# Nanobody recognition of a peptidase C-terminal domain

The binder covers a face of β-strands and an adjoining loop on a peptidase C-terminal archaeal/bacterial domain-containing protein from a Verrucomicrobiota bacterium. The strands present aromatic and aliphatic side chains among charged ones, and the loop is small and largely polar. All structures and binding outcomes described here come from computation, not experiment.

Target sequence: MREDYWGGDLGSGEKKAVRQQLFKGNEYWFWLGTEVDKAKVSVHVYDSDGKLAEEPDSWEKGHFAAAHVIPKATGSYFIIVSVEQSPEERTHWALVYGFR

Starting nanobody (VHH) sequence: QVQLVESGGGLVQAGDSLRLACAASGITYDILAMGWFRQAPGKEREYIARIFDPVDITYYADSVKGRYTISRDNAKNTAYLQMNSLKPEDTANYYCAARKLRGSSDSPRDYAYWGQGTQVTVSS

Folding the sequences together gives this model.
């Protein structure tokens, strides 16, 4: 069974990168969330050259965020997860993805 | 807002080394990458190096590759540029810049925050 999620803890103002191989021809969504409802999180996707790879319908909404990716090339992509603000010293977060 | 302060410039002789620092303050989660540019008298600004946060993806211009090393200290929100084997041609005003989260590319237009610059002069 393939693992299709990530999790961890981040303090306010911290970021983590998740590396994922993505394939041209597929359509991906990455969803980020936390149970800390007063937290603000963000997720952004960059290609291996550091160019922003997400589509404009990507969104952020308090303690949830999502990035939509239609890769221009097969390769490594970096999903940057951030806890921008949180009332907690450490905020547990989860990232899942799907594709079609 | 992000503020950037460079330090470490000065006058050195050819073959010497220098280490520049760029300290970032303010909303530091907003910084995707720290980069260095330089501008010599009469020349256009040159993009010379960049490092991402938190991923250690680096870029170096051909003119400095092998001689310069960019690094970060995440605890201090500071980027460093180690410059070795300096040549008179490296004489320039060196600018730190930051590309914010959501920035599209490494184009200078996508670097939202800029330091004031620090002068490096390499005499022969």
């Amino acid at each position: 069974m393939r693992e299709d999620y990530w999790g961890g803890d981040l303090g306010s103002g911290e970021k983590k990168a998740v590396r994922q191989q993505l394939f041209k021809g597929n359509e991906y969504w990455f969803w980020l969330g936390t149970e800390v409802d007063k937290a603000k999180v963000s997720v952004h996707v960059y290609d291996s050259d550091g160019k922003l790879a997400e589509e404009p319908d990507s969104w952020e909404k308090g303690h949830f965020a999502a990035a939509h990716v239609i890769p221009k090339a097969t390769g490594s992509y970096f999903i940057i997860v951030s806890v921008e603000q949180s009332p907690e010293e450490r905020t547990h977060w989860a990232l899942v993805y799907g594709f079609r | 807002q992000v503020q950037l302060v460079e330090s470490g410039g000065g006058l050195v002789q050819a073959g010497d080394s220098l280490r520049l620092a760029c300290a970032a303050s303010g909303i530091t989660y907003d910084i995707l990458a720290m980069g260095w540019f330089r501008q010599a008298p009469g020349k256009e600004r040159e993009y010379i190096a960049r490092i991402f946060d938190p991923v250690d993806i680096t870029y170096y211009a051909d003119s400095v590759k092998g001689r310069y090393t960019i690094s970060r200290d995440n605890a201090k929100n500071t980027a460093y540029l180690q410059m070795n084997s300096l040549k008179p041609e490296d004489t320039a005003n060196y600018y730190c810049a930051a590309r914010k989260l959501r920035g599209s590319s490494d184009s200078p237009r996508d670097y939202a925050y800029w330091g004031q610059g620090t002068q490096v002069t390499v005499s022969s």

Residues are numbered sequentially along each chain, without an antibody numbering scheme. On the target, the strands carry Y46, F78 and I80, along with H44, K15, E60 and E84, and the loop runs from D47 to L52. Each variant is built on and compared with the working design, the best one up to that point.

## CDR1 and CDR3 on the strands and loop

Swapped into the starting design, Y29N is predicted to impair binding. The CDR1 tyrosine rests against target G13 and E84, whereas asparagine only grazes G13 and K15. Binder F52 picks up a contact with target Y46, but the shorter side chain probably leaves this edge of the site less well covered.

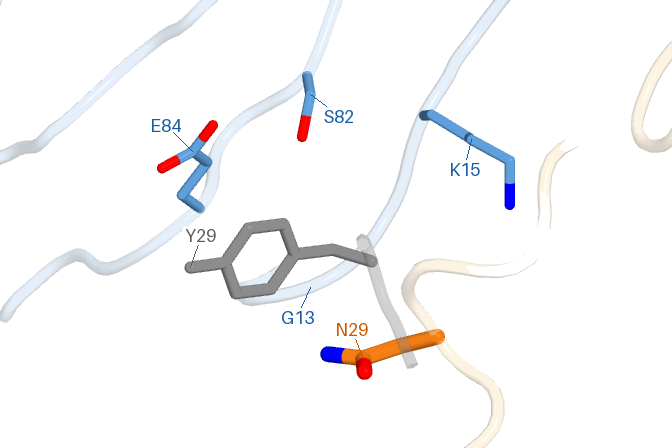
Y29N beside target G13, K15, S82 and E84, with the old side chain in gray, the new one in orange and target residues in blue. These views use one predicted model apiece and draw its polar contacts as dashes; some don't hold up in repeat predictions, and the text doesn't count them.

Once G103Y is introduced in CDR3, the nanobody becomes a weaker binder in the model. Like the glycine, the tyrosine makes only glancing contact with target Y46 and L52. Some contacts appear elsewhere, including a hydrogen bond from binder Y29 to target E84, but neighboring S104 trades its backbone hydrogen bond with target L52 for simple packing. The loop may depend on glycine's conformational freedom.

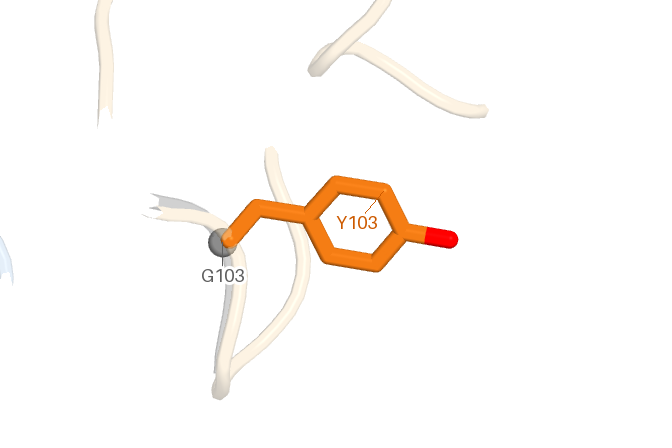
G103Y, with no target residue near enough to be drawn.

Versus the working design, the L32Y variant is probably the weaker binder. This CDR1 leucine lies on target Y46, and tyrosine extends the contact to K15 and I80 while hydrogen bonding to S82. However, binder P54, V55 and R102 lose their packing against target K16, A17 and H44, respectively. The ring seems to win its contacts at the expense of the other loops.

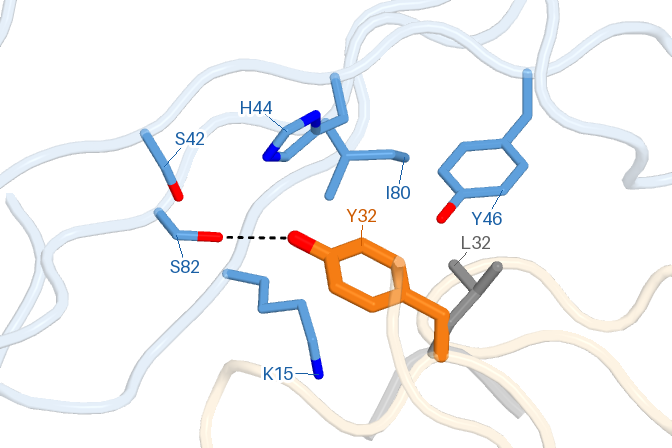
L32Y among target K15, S42, H44, Y46, I80 and S82.

Y29S is evaluated against the working design, and its predicted binding is worse. Serine keeps the contact with target G13 but no longer reaches E84. In CDR3, R102 also loses its packing on target H44 and S104 its backbone bond to target L52, so the cost may not be wholly local.

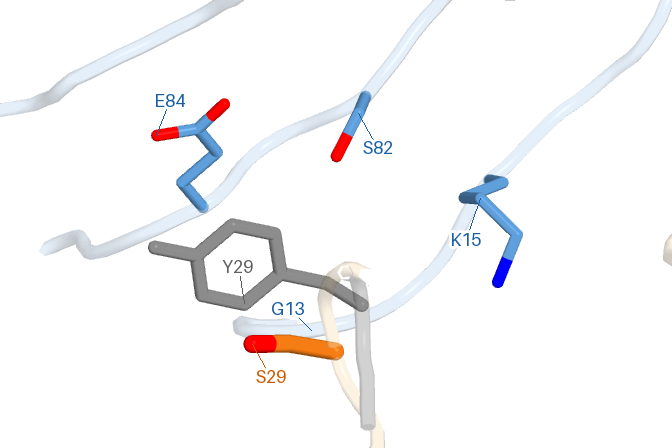
Y29S near target G13, K15, S82 and E84.

Per the model, R99H probably impairs recognition severely. The CDR3 arginine donates a hydrogen bond to the backbone of target G50, and with histidine the complex cannot be modelled reliably. Histidine is shorter and mostly neutral, so it plausibly fails to reach and hold the target loop.

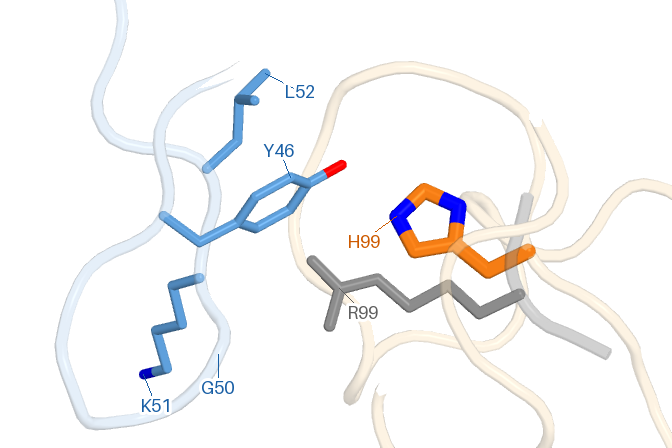
R99H near target Y46, G50, K51 and L52.

Placed in the working design, G103L reduces predicted binding. Leucine only brushes target Y46 and L52, as glycine does, and binder Y29 and F52 even gain contacts. The contacts do not explain the decline, although it agrees with a backbone preference for glycine.

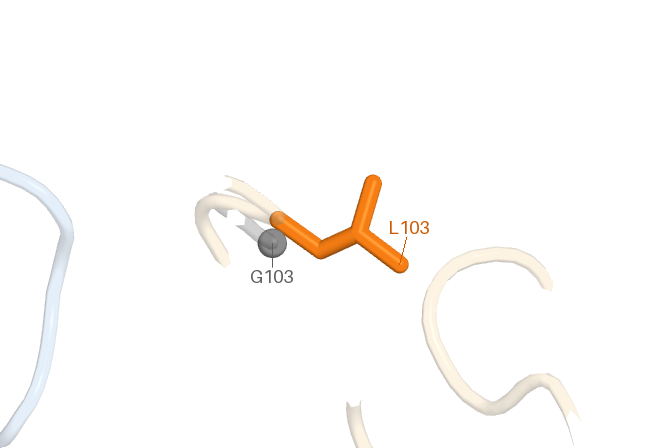
G103L, with no target residue close enough to appear.

With S104R in place, the nanobody is predicted to bind more tightly. This CDR3 position keeps its backbone-to-backbone hydrogen bond with target L52, and the arginine now also packs against that leucine. The long aliphatic portion of the side chain may supply a nonpolar surface that serine lacks. S104R is carried into the working design.

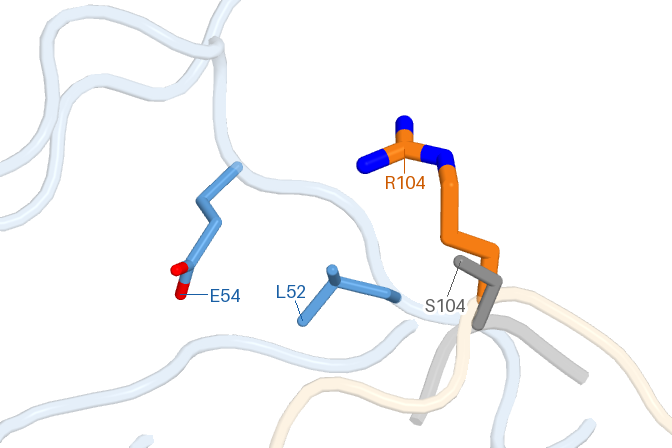
S104R beside target L52 and E54.

## The central patch and the adjoining loop

Relative to the updated working design, L32R is expected to be a much weaker binder. Where leucine simply rests on target Y46, arginine packs on Y46 and I80 and hydrogen bonds to Y46 and S82. It also brings a positive charge close to target K15, and binder P54 and V55 lose their contacts with target K16 and A17, as they do with L32Y. Repulsion and excess bulk together probably outweigh the new bonds.

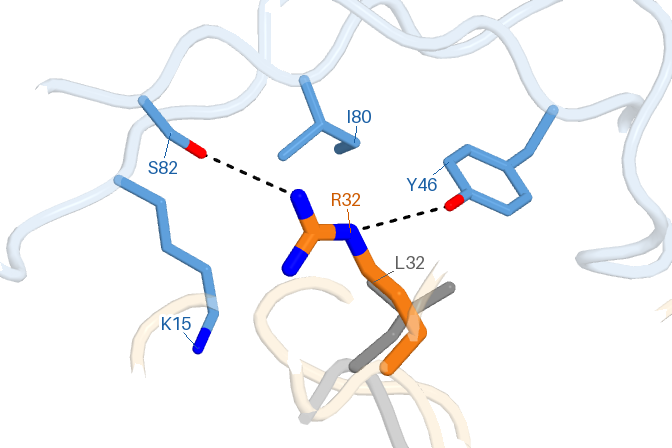
L32R among target K15, Y46, I80 and S82.

When L101R is assessed, its computed binding is far worse. The CDR3 leucine packs on target H44, and its backbone hydrogen bonds to Y46. The arginine variant yields no dependable binding mode, so its contacts are unknown. A long, charged side chain may be hard to accommodate where a compact hydrophobic one lies against the strand.

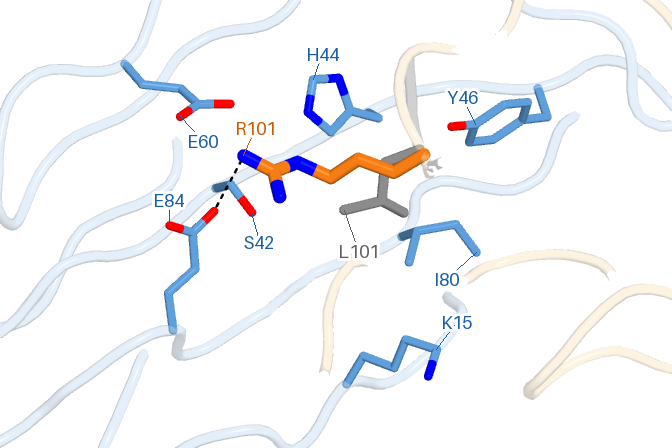
L101R with target K15, S42, H44, Y46, E60, I80 and E84.

According to the model, R50S probably does serious harm to recognition. Binder R50, in CDR2, hydrogen bonds to the backbone of target D49, and the serine variant cannot be placed on the target with confidence. Serine lacks both the reach and the positive charge that suit this acidic loop. Together with R99H, the result suggests that two arginines anchor the loop through its backbone.

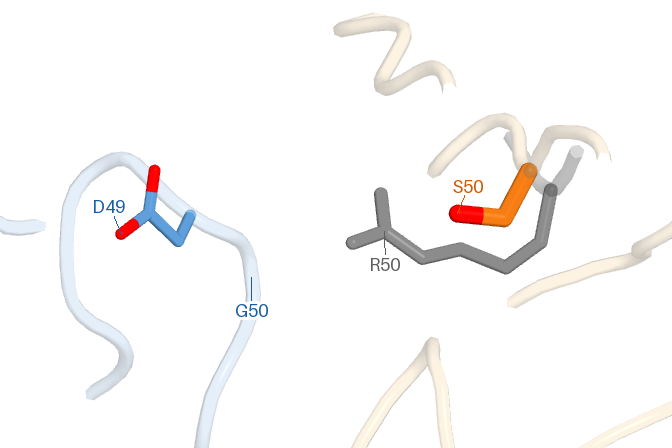
Binder mutation R50S near target D49 and G50.

Substituted into the working design, F52V sharply lowers predicted binding. This CDR2 phenylalanine lies against target Y46 and G50, bridging strand and loop. With valine, the model finds no convincing arrangement of the complex, possibly because the short side chain cannot span the two.

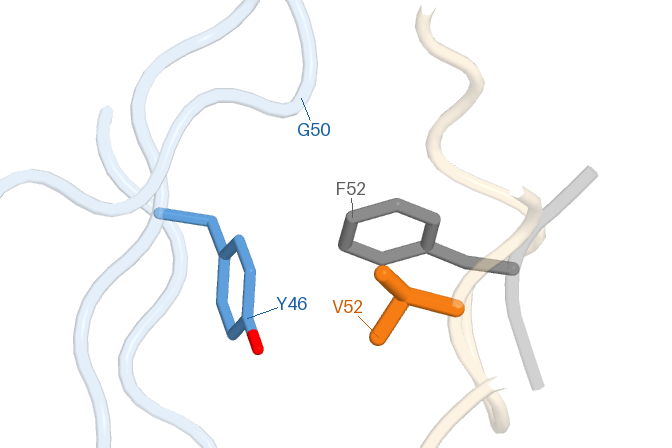
Binder mutation F52V near target Y46 and G50.

Once L32I is made, the nanobody becomes a tighter binder by prediction. Isoleucine retains the contact with target Y46 and adds one with I80, while binder Y29 gains a backbone hydrogen bond to target K15. Tyrosine and arginine also reach I80, but isoleucine does so without added bulk or charge and without costing CDR2 its contacts. The gain therefore appears to come from better shape at the same size. L32I joins S104R in the working design.

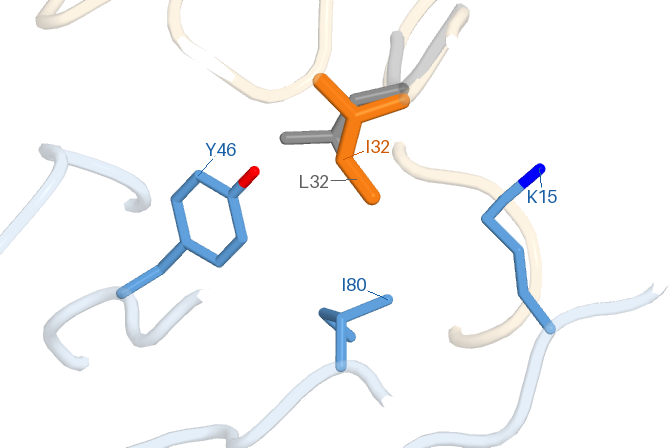
L32I beside target K15, Y46 and I80.

## CDR2 and the rim of the site

Compared with this working design, the F52M variant is probably the weaker binder. Methionine preserves the packing on target Y46 and G50, and binder Y59 gains a contact with target D49. No lost contact accounts for the result, but a flexible chain may fit this surface less well than a flat, rigid ring.

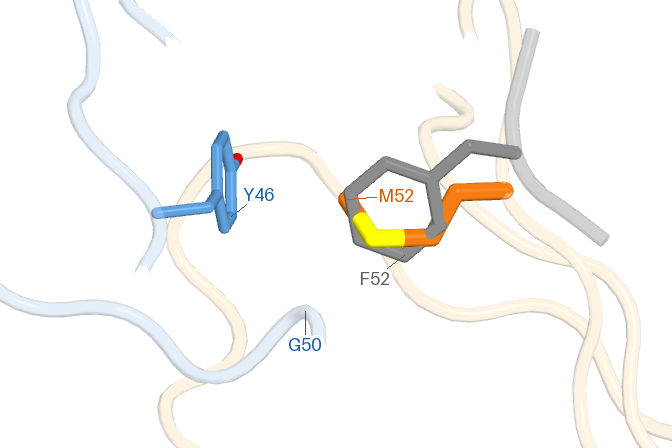
Binder mutation F52M against target Y46 and G50.

Y29S is evaluated on the background of L32I/S104R, and its predicted binding is about equivalent. The tyrosine here packs on target G13 and E84 and hydrogen bonds to E84 and, through its backbone, to K15. Serine keeps only the G13 contact. Unlike in the earlier Y29S variant, CDR3 loses nothing, which suggests that the value of the tyrosine depends on the rest of the interface. The working design retains Y29.

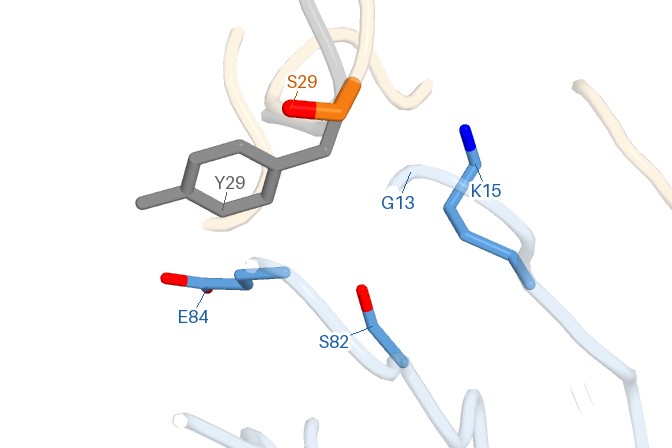
Y29S on the L32I/S104R background, near target G13, K15, S82 and E84.

In the model, G103L probably impairs recognition on this background as well. Leucine again hardly engages target Y46 or L52, and binder Y29 loses its hydrogen bonds to target K15 and E84. The distant changes differ among the position 103 variants, so the loss of glycine itself is the likelier common cause.

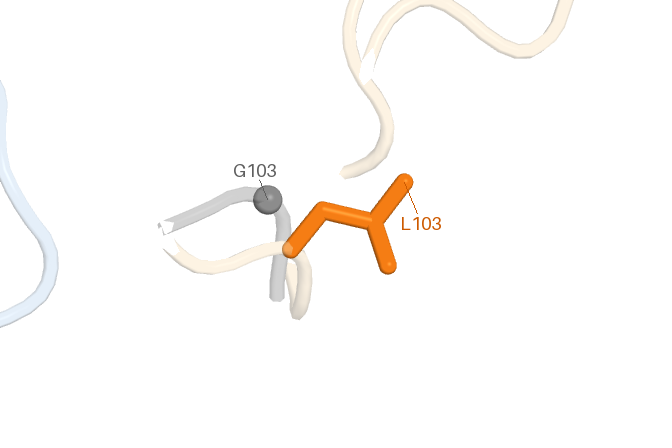
G103L on the L32I/S104R background, with no target residue within drawing range.

Introduced into the working design, F52N greatly weakens predicted binding. Asparagine touches target G50 and hydrogen bonds to its backbone, but gives up the phenylalanine's contact with Y46. The binder shifts on the target, I32 leaves target Y46 and I80, and R99 loses its bond to target G50. The ring thus seems to position the neighboring contacts, a role that a small polar group does not fill.

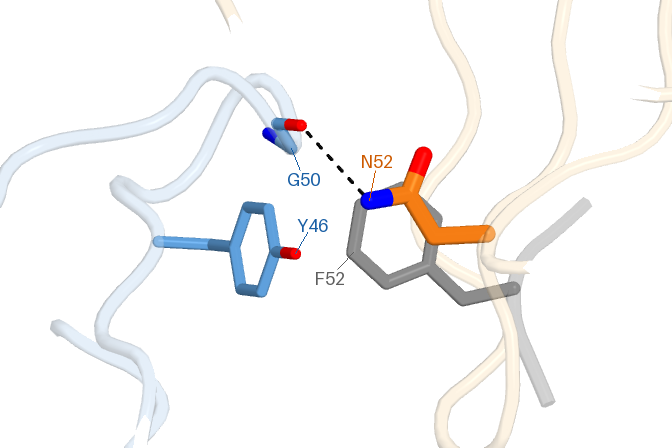
Binder mutation F52N near target Y46 and G50.

With I57L, the nanobody is expected to become a tighter binder. The CDR2 isoleucine packs on target F78, and leucine keeps that contact while also reaching S48 in the loop. Binder P54 gains packing on target A17 and I80, although Y29 loses its backbone bond to target K15. Moving the branch point outward probably lets CDR2 settle more closely. I57L is retained.

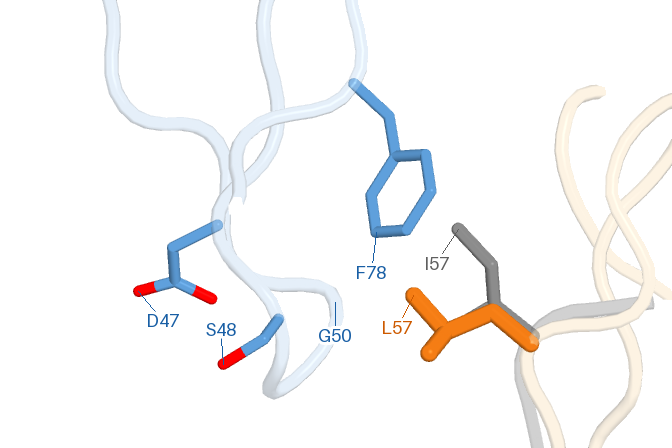
I57L among target D47, S48, G50 and F78.

## The assembled interface

The best design overall is L32I/I57L/S104R. It is predicted to bind far better than the starting nanobody, and its interface is modelled with confidence.

Final sequence: QVQLVESGGGLVQAGDSLRLACAASGITYDIIAMGWFRQAPGKEREYIARIFDPVDLTYYADSVKGRYTISRDNAKNTAYLQMNSLKPEDTANYYCAARKLRGRSDSPRDYAYWGQGTQVTVSS

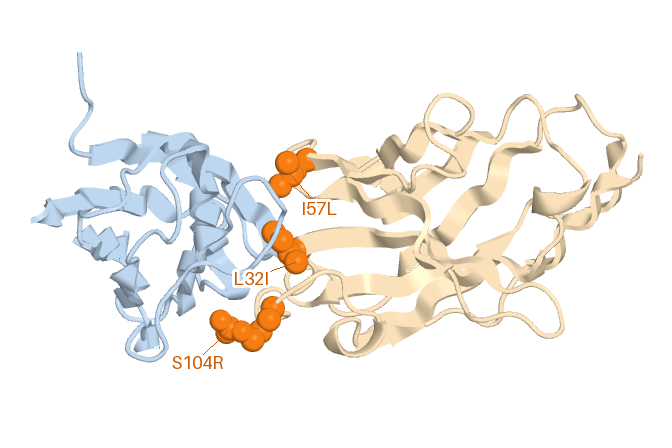
The final complex, with the target in pale blue, the binder in pale orange and the side chains that differ from the start as orange spheres.

The predictions favor close-fitting hydrophobic residues over the target's strands: isoleucine at binder position 32 on Y46 and I80, phenylalanine at 52 across Y46 and G50, leucine at 57 on F78 and S48, and leucine at 101 on H44. At the target loop they favor arginines, with binder R50 and R99 bonding to the backbone of D49 and G50, and R104 pairing through its backbone with L52. Salt bridges from binder D53 to target K15 and from binder R102 to target E60 are present in the final model, but no variant tests them. Tyrosine at binder position 29 is a safe choice, though its predicted benefit depends on context.

The predictions argue against shortening the arginines at binder positions 50 and 99, replacing the ring at 52 with a smaller or more flexible group, and adding a large side chain in place of G103. They also disfavor extra bulk at 32 and positive charge at 32 or 101. On this surface, a new contact appears most useful when it leaves the neighboring loops seated.